# Editing a minibinder against D-alanine–poly(phosphoribitol) ligase subunit 2

Target, bacterial D-alanine–poly(phosphoribitol) ligase subunit 2: MMRETSALSACKDSVRAFLAANFYVGDVAGLNDDSSLIDQGIIDSTGVLEVVGFIEQTFGIAVDDCELLPENLDTIEGIAAYVIRKQHEPAPTDALVRVT

Starting binder, 71 residues: QRERRRIYRKLKRIIIKILKIFDAEFRKIRQALKNSPDPEARREFREAEWAAARIARRMLRILEKLFGKDQ

Predicted structure:
Amino acid sequence: MMRETSALSACKDSVRAFLAANFYVGDVAGLNDDSSLIDQGIIDSTGVLEVVGFIEQTFGIAVDDCELLPENLDTIEGIAAYVIRKQHEPAPTDALVRVT
Amino acid sequence: QRERRRIYRKLKRIIIKILKIFDAEFRKIRQALKNSPDPEARREFREAEWAAARIARRMLRILEKLFGKDQ
């Protein structure tokens, strides 16, 4: 298994805790990090809205509507990686783009 | 005003209720596709569920802009 950073691991734990508290997942420890949350029935379209609200509030990031995609947010691994990327990127304004 | 907050809450509940109705039907389709040997059909349907979430979020944000802040 690839070694993951402590920041990534902490983010995954936070996401797992949220899922366990708000959705019917049974055994959160048995939930694979790369399993589709939609396909497994853990979340649905309403659940996506709840997950996005949680990550915005908890991790202080903004999720754009165009980023609500399964490749970004449909797995615990994907959510955690997405959060880490957003926390380390300047999300609102790029000095070279649309700056006058 | 209190009336604008009531309208906001009512419309927000309606949007969420509609999405939950869609989710109940989406669940039936997802279960039928779960045993399908066609992974592309499952992927495309998963993307449709995500599109429904995006549309609902957009509607809720528009609603908040129109009614959600006090005057």
């Amino acid at each position: 298994m690839m070694r993951e950073t402590s920041a990534l691991s902490a983010c995954k734990d936070s996401v797992r805790a949220f899922l366990a508290a708000n959705f019917y997942v049974g055994d959160v420890a048995g939930l694979n990090d790369d399993s589709s949350l939609i396909d497994q029935g853990i979340i649905d379209s309403t659940g996506v809205l709840e997950v996005v609200g949680f990550i915005e509030q908890t991790f202080g990031i903004a999720v754009d509507d165009c980023e609500l995609l399964p490749e970004n947010l449909d797995t615990i691994e994907g959510i955690a990686a997405y959060v880490i990327r957003k926390q380390h990127e300047p999300a609102p304004t790029d000095a070279l783009v649309r700056v006058t | 005003q209190r009336e604008r907050r009531r309208i906001y809450r009512k419309l927000k509940r309606i949007i969420i209720k509609i999405l939950k109705i869609f989710d109940a039907e989406f669940r039936k389709i997802r279960q039928a596709l779960k045993n399908s040997p066609d992974p592309e059909a499952r992927r495309e349907f998963r993307e449709a569920e995500w599109a429904a979430a995006r549309i609902a979020r957009r509607m809720l944000r528009i609603l908040e802009k129109l009614f959600g802040k006090d005057q």

The site includes the target's S45 and T46, at the start of a helix, and a hydrophobic surface formed by I38, V48, L49, V52, L68, L69, P70 and L73. Acidic target residues, including D39, D44, E56, D65 and D74, border it. The binder meets this site with two helices, the first bringing L19, K20, D23 and R30, the second R46, E49, W50, A53, R54, R57 and R61.

All structures and changes in binding here come from computation, not measurement. Each round edits the parent sequence, the best binder so far, and is compared with it.

## Round 1: L19N/D23H/R61L

L19N/D23H/R61L is expected to weaken binding. Binder D23 hydrogen-bonds to the backbone and side chains of target S45 and T46, whereas H23 reaches only target D44. N19 adds hydrogen bonds to target S45 and T46, and L61 gives up a salt bridge to target D65. Losing the aspartate's bonds is a plausible cause, but the edits are not separated.

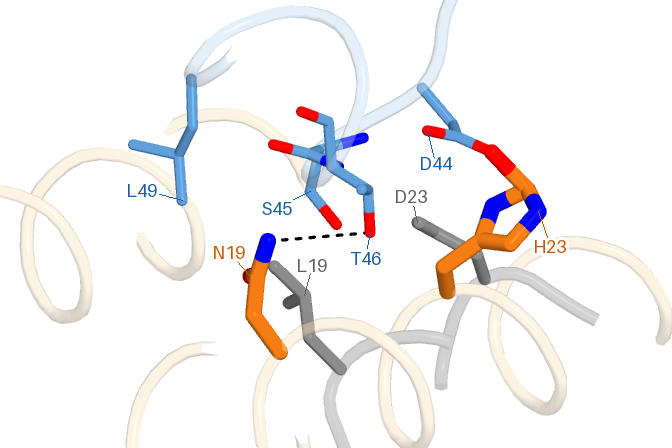
D23H and L19N beside target D44, S45, T46 and L49, with old side chains gray, new ones orange and target residues blue. Here and below, any dashes link polar atoms that lie close in one sampled model; the text follows the consensus of the predictions, so the two can differ.

## Round 2: K20Y

Checked in silico, K20Y looks like a wash. Tyrosine rests against target T46 as lysine does, suggesting that this contact needs no positive charge.

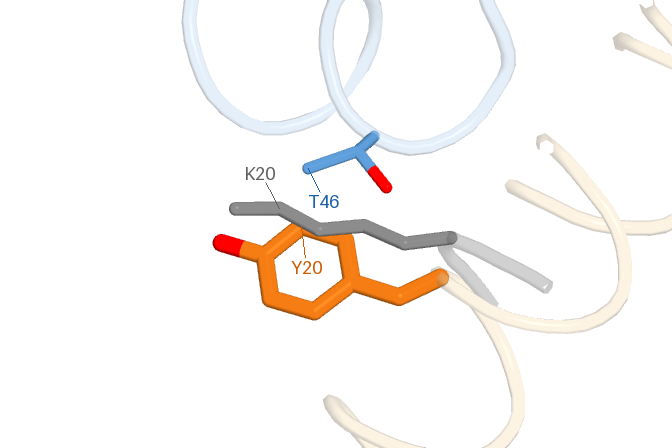
K20Y beside target T46.

## Round 3: W50S

As a result of W50S, predicted affinity holds. Binder W50 spreads across target I38, V48, L68, L69, P70, L73 and D74, while serine keeps only L69 and P70. New packing by binder R30, F45 and R46 may compensate, or the tryptophan may contribute less than its size suggests.

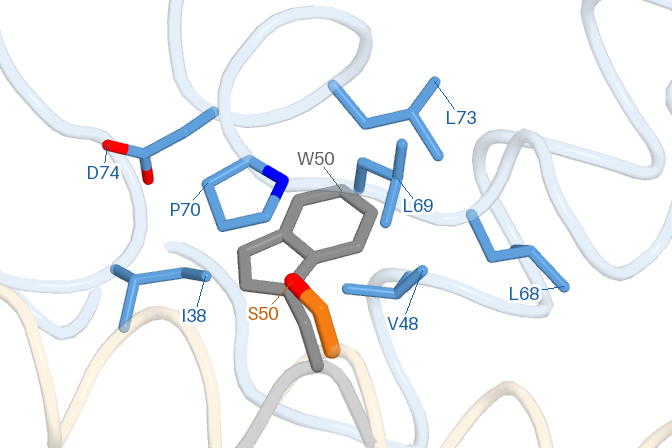
W50S with target I38, V48, L68, L69, P70, L73 and D74.

## Round 4: R30M/R54F/R57W

R30M/R54F/R57W is expected to weaken binding sharply. M30 loses steady contact with the target, and F54 cannot make arginine's hydrogen bond to the target L68 backbone. W57 reaches target V52 and hydrogen-bonds to D65, but forfeits salt bridges to E56 and D65. Removing three positive charges near an acidic surface may be costly, as may the tryptophan's bulk.

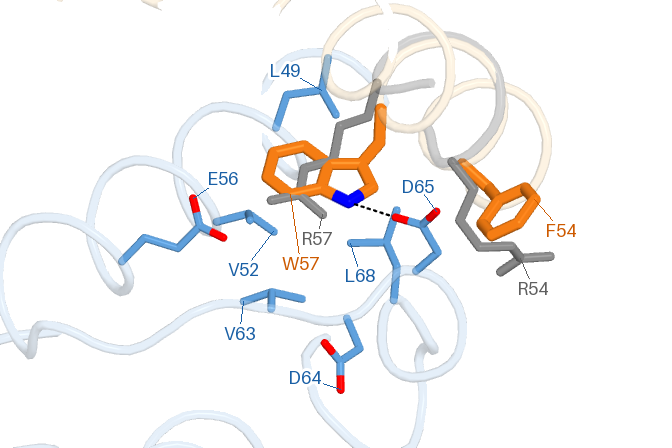
R57W and R54F with target L49, V52, E56, V63, D65 and L68.

## Round 5: K20Q/F26H/R58H

In silico, K20Q/F26H/R58H looks neutral for binding. Q20 only grazes target T46, H26 loses a faint contact with target S45, and H58 gains a hydrogen bond to target D65. These binder positions appear peripheral.

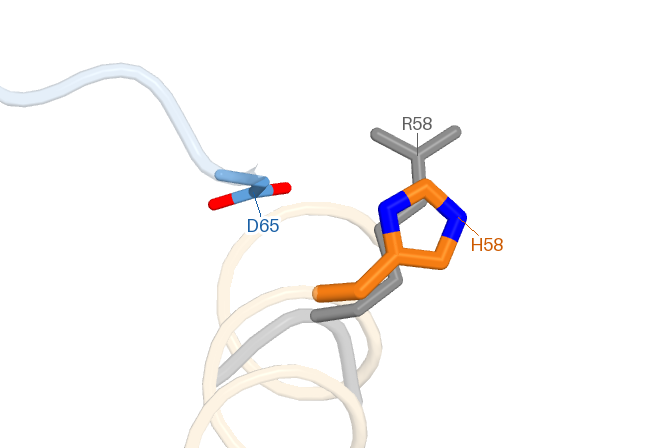
R58H beside target D65.

## Round 6: L19A

With L19A, computed affinity stays about level. Binder L19 lies against target S45, T46 and L49, whereas alanine just brushes T46. The leucine's packing therefore seems dispensable.

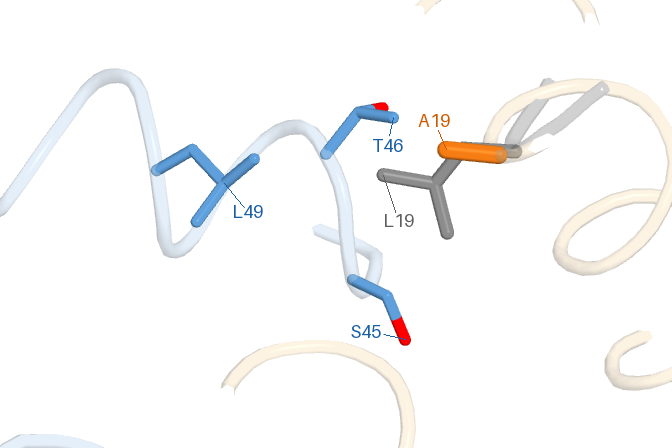
L19A with target S45, T46 and L49.

## Round 7: I16V/L19F/D23R

I16V/L19F/D23R is expected to weaken binding greatly. The binder has no reliable placement, so new contacts cannot be read. Arginine could in principle pair with target D44, but it cannot accept the hydrogen bonds that binder D23 takes from target S45 and T46. A larger residue at binder position 19 may also crowd that spot.

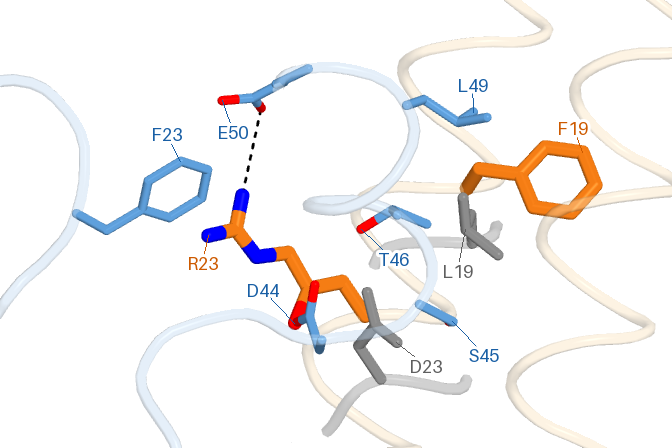
D23R and L19F with target D44, S45, T46 and L49.

## Round 8: R54P

Checked in silico, R54P looks like neither a gain nor a loss. Proline still touches target L68 but drops the hydrogen bond to its backbone. That bond appears optional, although proline is generally a risk within a helix.

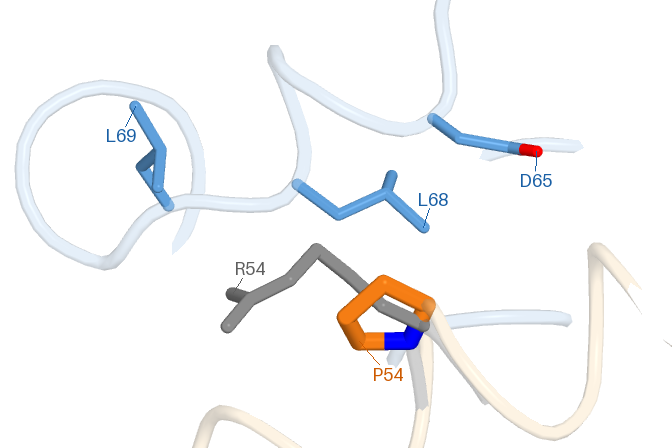
R54P with target D65, L68 and L69.

## Round 9: A56L

As a result of A56L, predicted affinity decreases. Binder A56 sits at the edge of contact with target L49, and leucine finds no steady partner, while binder E49 loses its packing on target I38. The larger side chain may shift the helix, though the contacts offer no clear explanation.

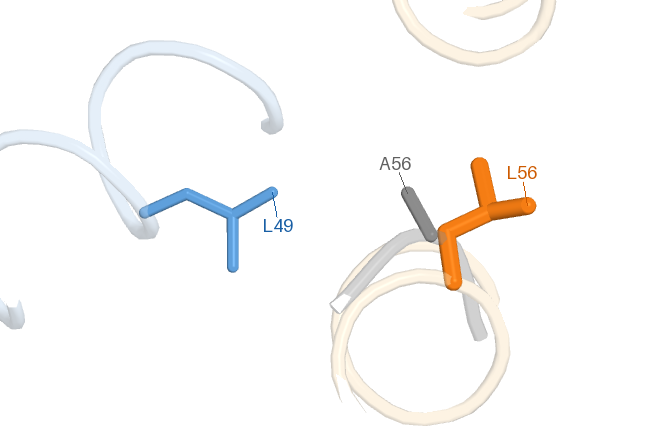
A56L beside target L49.

## Round 10: L19N/D23E/R54M

L19N/D23E/R54M is expected to weaken binding severely, and its placement on the target is uncertain. Glutamate keeps the charge of binder D23 but adds a methylene, which may carry the carboxylate out of position for target S45 and T46. The other edits could also contribute.

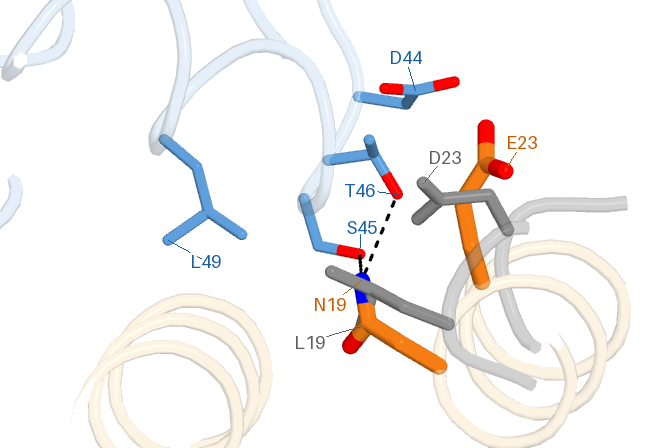
D23E and L19N with target D44, S45, T46 and L49.

## Round 11: D23V/R27Q/A56Q

In silico, D23V/R27Q/A56Q looks like a major downgrade. Valine cannot replace the aspartate's hydrogen bonds and makes no steady contact, and binder L19 also comes away from the target. Q27, like arginine, only skims target D44. Q56 now hydrogen-bonds to target S45 and T46, which suggests that the binder has shifted into a less favorable position.

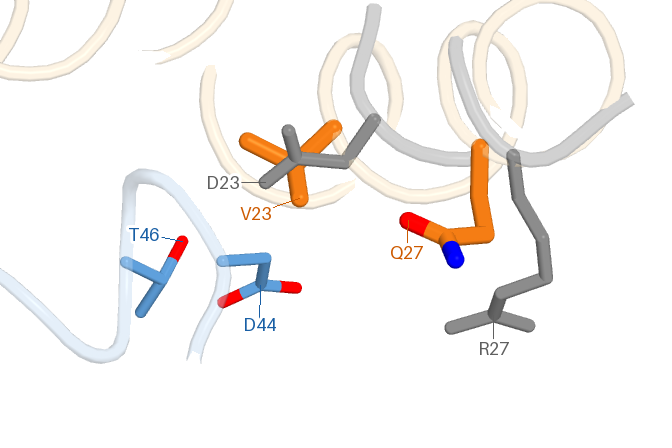
D23V and R27Q with target D44 and T46, the old binder laid onto the new pose.

## Round 12: K20Y/R27K/E47P

With K20Y/R27K/E47P, computed affinity falls. Y20 only grazes target T46, and K27 and P47 lose faint contacts with target D44 and P70, respectively. Since K20Y alone is neutral, suspicion falls on the other edits, particularly a proline that could distort the binder's second helix.

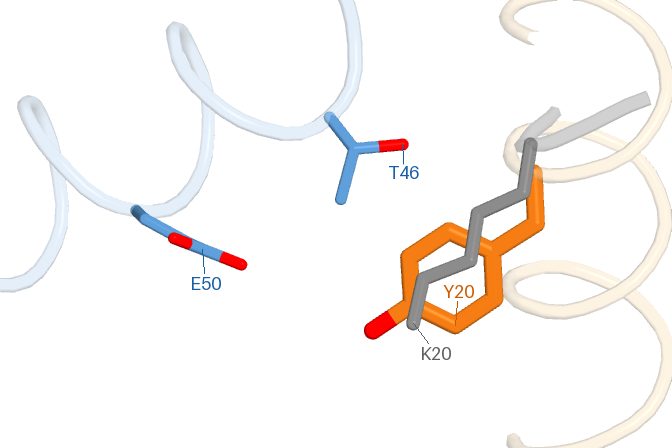
K20Y with target T46 and E50.

## Round 13: W50F

W50F is expected to improve binding, and it enters the parent sequence. Phenylalanine covers the same target residues as tryptophan: I38, V48, L68, L69, P70, L73 and D74. Binder R30, F45 and R46 gain packing on target G41, I38 and D39, respectively, just as with W50S. A smaller residue may let the binder settle closer, with phenylalanine also retaining the hydrophobic coverage that serine loses.

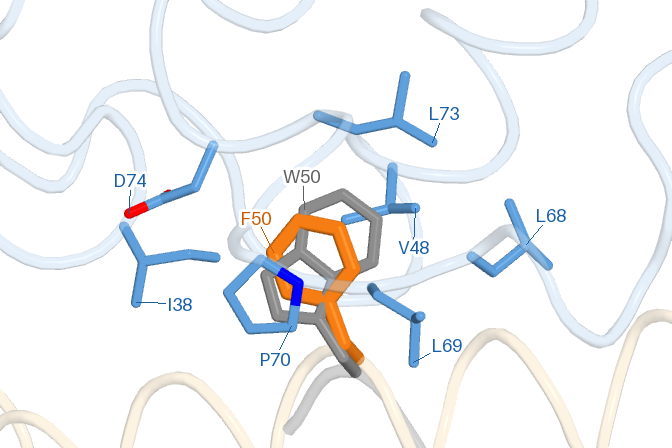
W50F with target I38, V48, L68, L69, P70, L73 and D74.

## Round 14: K65R

Checked in silico, K65R looks like a wash against the new parent sequence. The edit conserves charge, and neither side chain makes steady contact with the target.

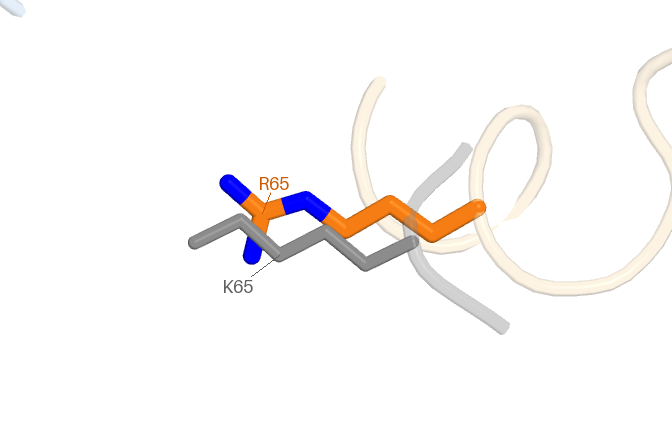
K65R, with no target residue close enough to be drawn.

## Round 15: A53Q

As a result of A53Q, predicted affinity drops steeply. Binder A53 fits against target S45, V48 and L49. Glutamine loses L49, binder D23 loses a hydrogen bond to target T46, and binder F45 comes off target I38. Despite new hydrogen bonds elsewhere, the longer, polar side chain appears to wedge the interface out of alignment.

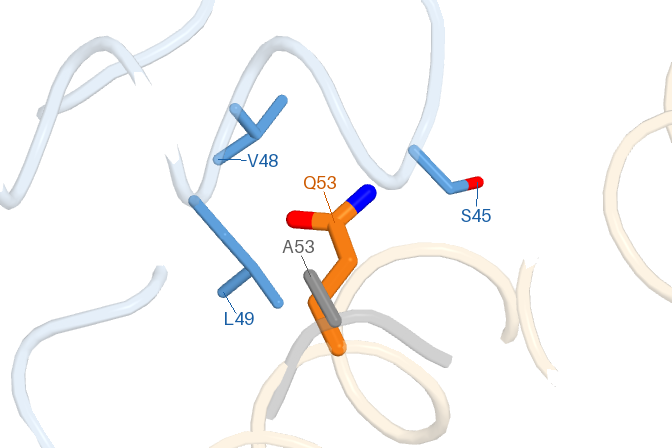
A53Q with target S45, V48 and L49.

## Round 16: E49R/R58K/K69Y

E49R/R58K/K69Y is expected to leave binding as is. Despite the reversed charge, binder R49 keeps its packing on target I38 and its backbone hydrogen bond to target S45, though it loses contact with D44. K58 stays marginal to target D65, and Y69 has no steady partner.

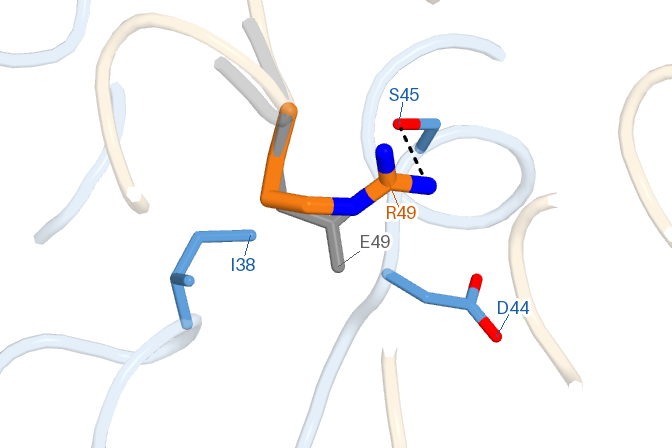
E49R with target I38, D44 and S45.

## Round 17: R57F/L60I/G68L

In silico, R57F/L60I/G68L looks like an upgrade, and all three edits join the parent sequence. Binder F57 gives up salt bridges to target E56 and D65 but packs against target L49, V52, V63, D65 and L68, a largely nonpolar surface suited to a phenyl ring. Binder R61 switches its salt bridge from target D65 to E56.

Binder I60 and L68 make no steady target contact, though replacing glycine could stabilize the helix. R57F is the most visible change, but its share of the gain is not isolated.

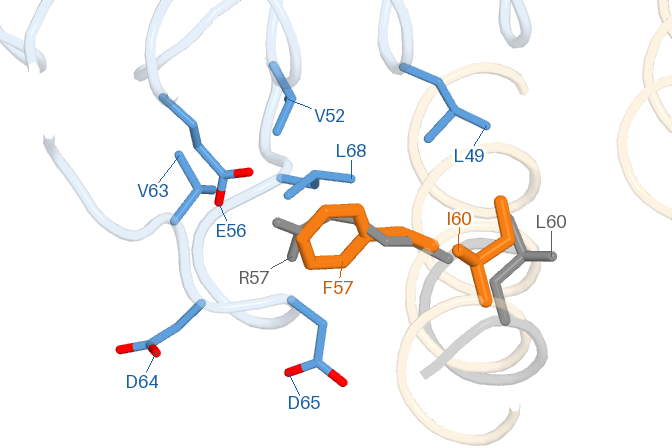
R57F and L60I with target L49, V52, E56, V63, D65 and L68.

## Round 18: I18K/E49M/F67M

With I18K/E49M/F67M, computed affinity holds. Binder positions 18 and 67 have no steady target contact before or after. M49 loses glutamate's side-chain hydrogen bonds but keeps the packing on target I38 and the backbone bond to target S45, suggesting that the carboxylate is not essential.

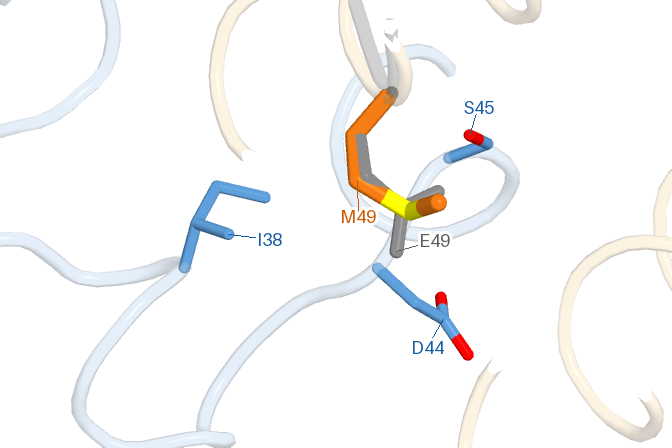
E49M with target I38, D44 and S45.

## Round 19: E49Y/A56M/F57Y

E49Y/A56M/F57Y is expected to weaken binding. Y57 adds hydrogen bonds to target E56 and the V63 backbone, but no longer packs on V63. Y49 keeps the backbone bond to target S45, M56 finds no steady partner, and binder R30 and F45 lose their packing on target G41 and I38. Enlarging binder A56 is a plausible cause, given A56L, but either tyrosine could contribute.

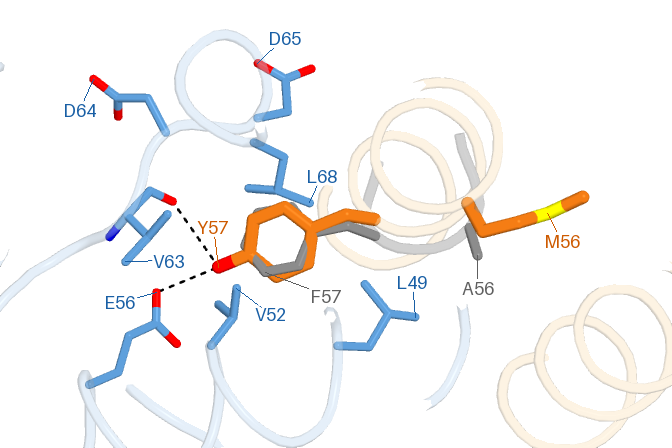
F57Y and A56M with target L49, V52, E56, V63, D65 and L68.

## The final design

The best design overall carries W50F/R57F/L60I/G68L. It is predicted to bind far better than the starting binder, with a confidently modelled interface.

Final sequence: QRERRRIYRKLKRIIIKILKIFDAEFRKIRQALKNSPDPEARREFREAEFAAARIAFRMIRILEKLFLKDQ

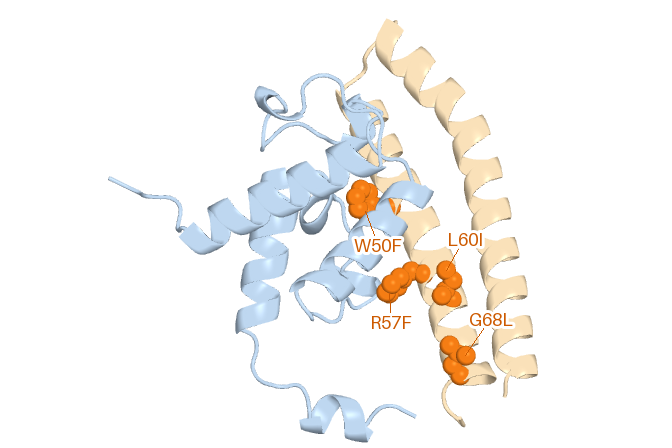
The final complex, with the target pale blue, the binder pale orange and side chains that differ from the start as orange spheres.

## What this target wants from a binder

The predictions favor aspartate at binder position 23, bonded to target S45 and T46 despite the like charge of nearby target D44. Backbone NH groups at the start of a helix are natural partners for a carboxylate. Every design replacing D23 is predicted to bind worse, even with glutamate, although each carries other edits.

On the second helix, the predictions favor phenylalanine at position 50, over the target patch around I38, V48 and L68. They also favor the design with F57 against target L49, V52 and V63, whereas tryptophan and tyrosine there appear only in losing combinations. Alanine is preferred at 53, close against the target, and at 56. In the final model, binder R46, R58 and R61 pair with the acidic border at target D39 and D74, D65, and E56, respectively, though these salt bridges are not tested individually.

Binder positions 19, 20, 49, 54 and 58 tolerate at least some substitutions. The predictions argue chiefly against replacing D23 and enlarging A53 or A56, and a gain in hydrogen bonds does not by itself signal a better design.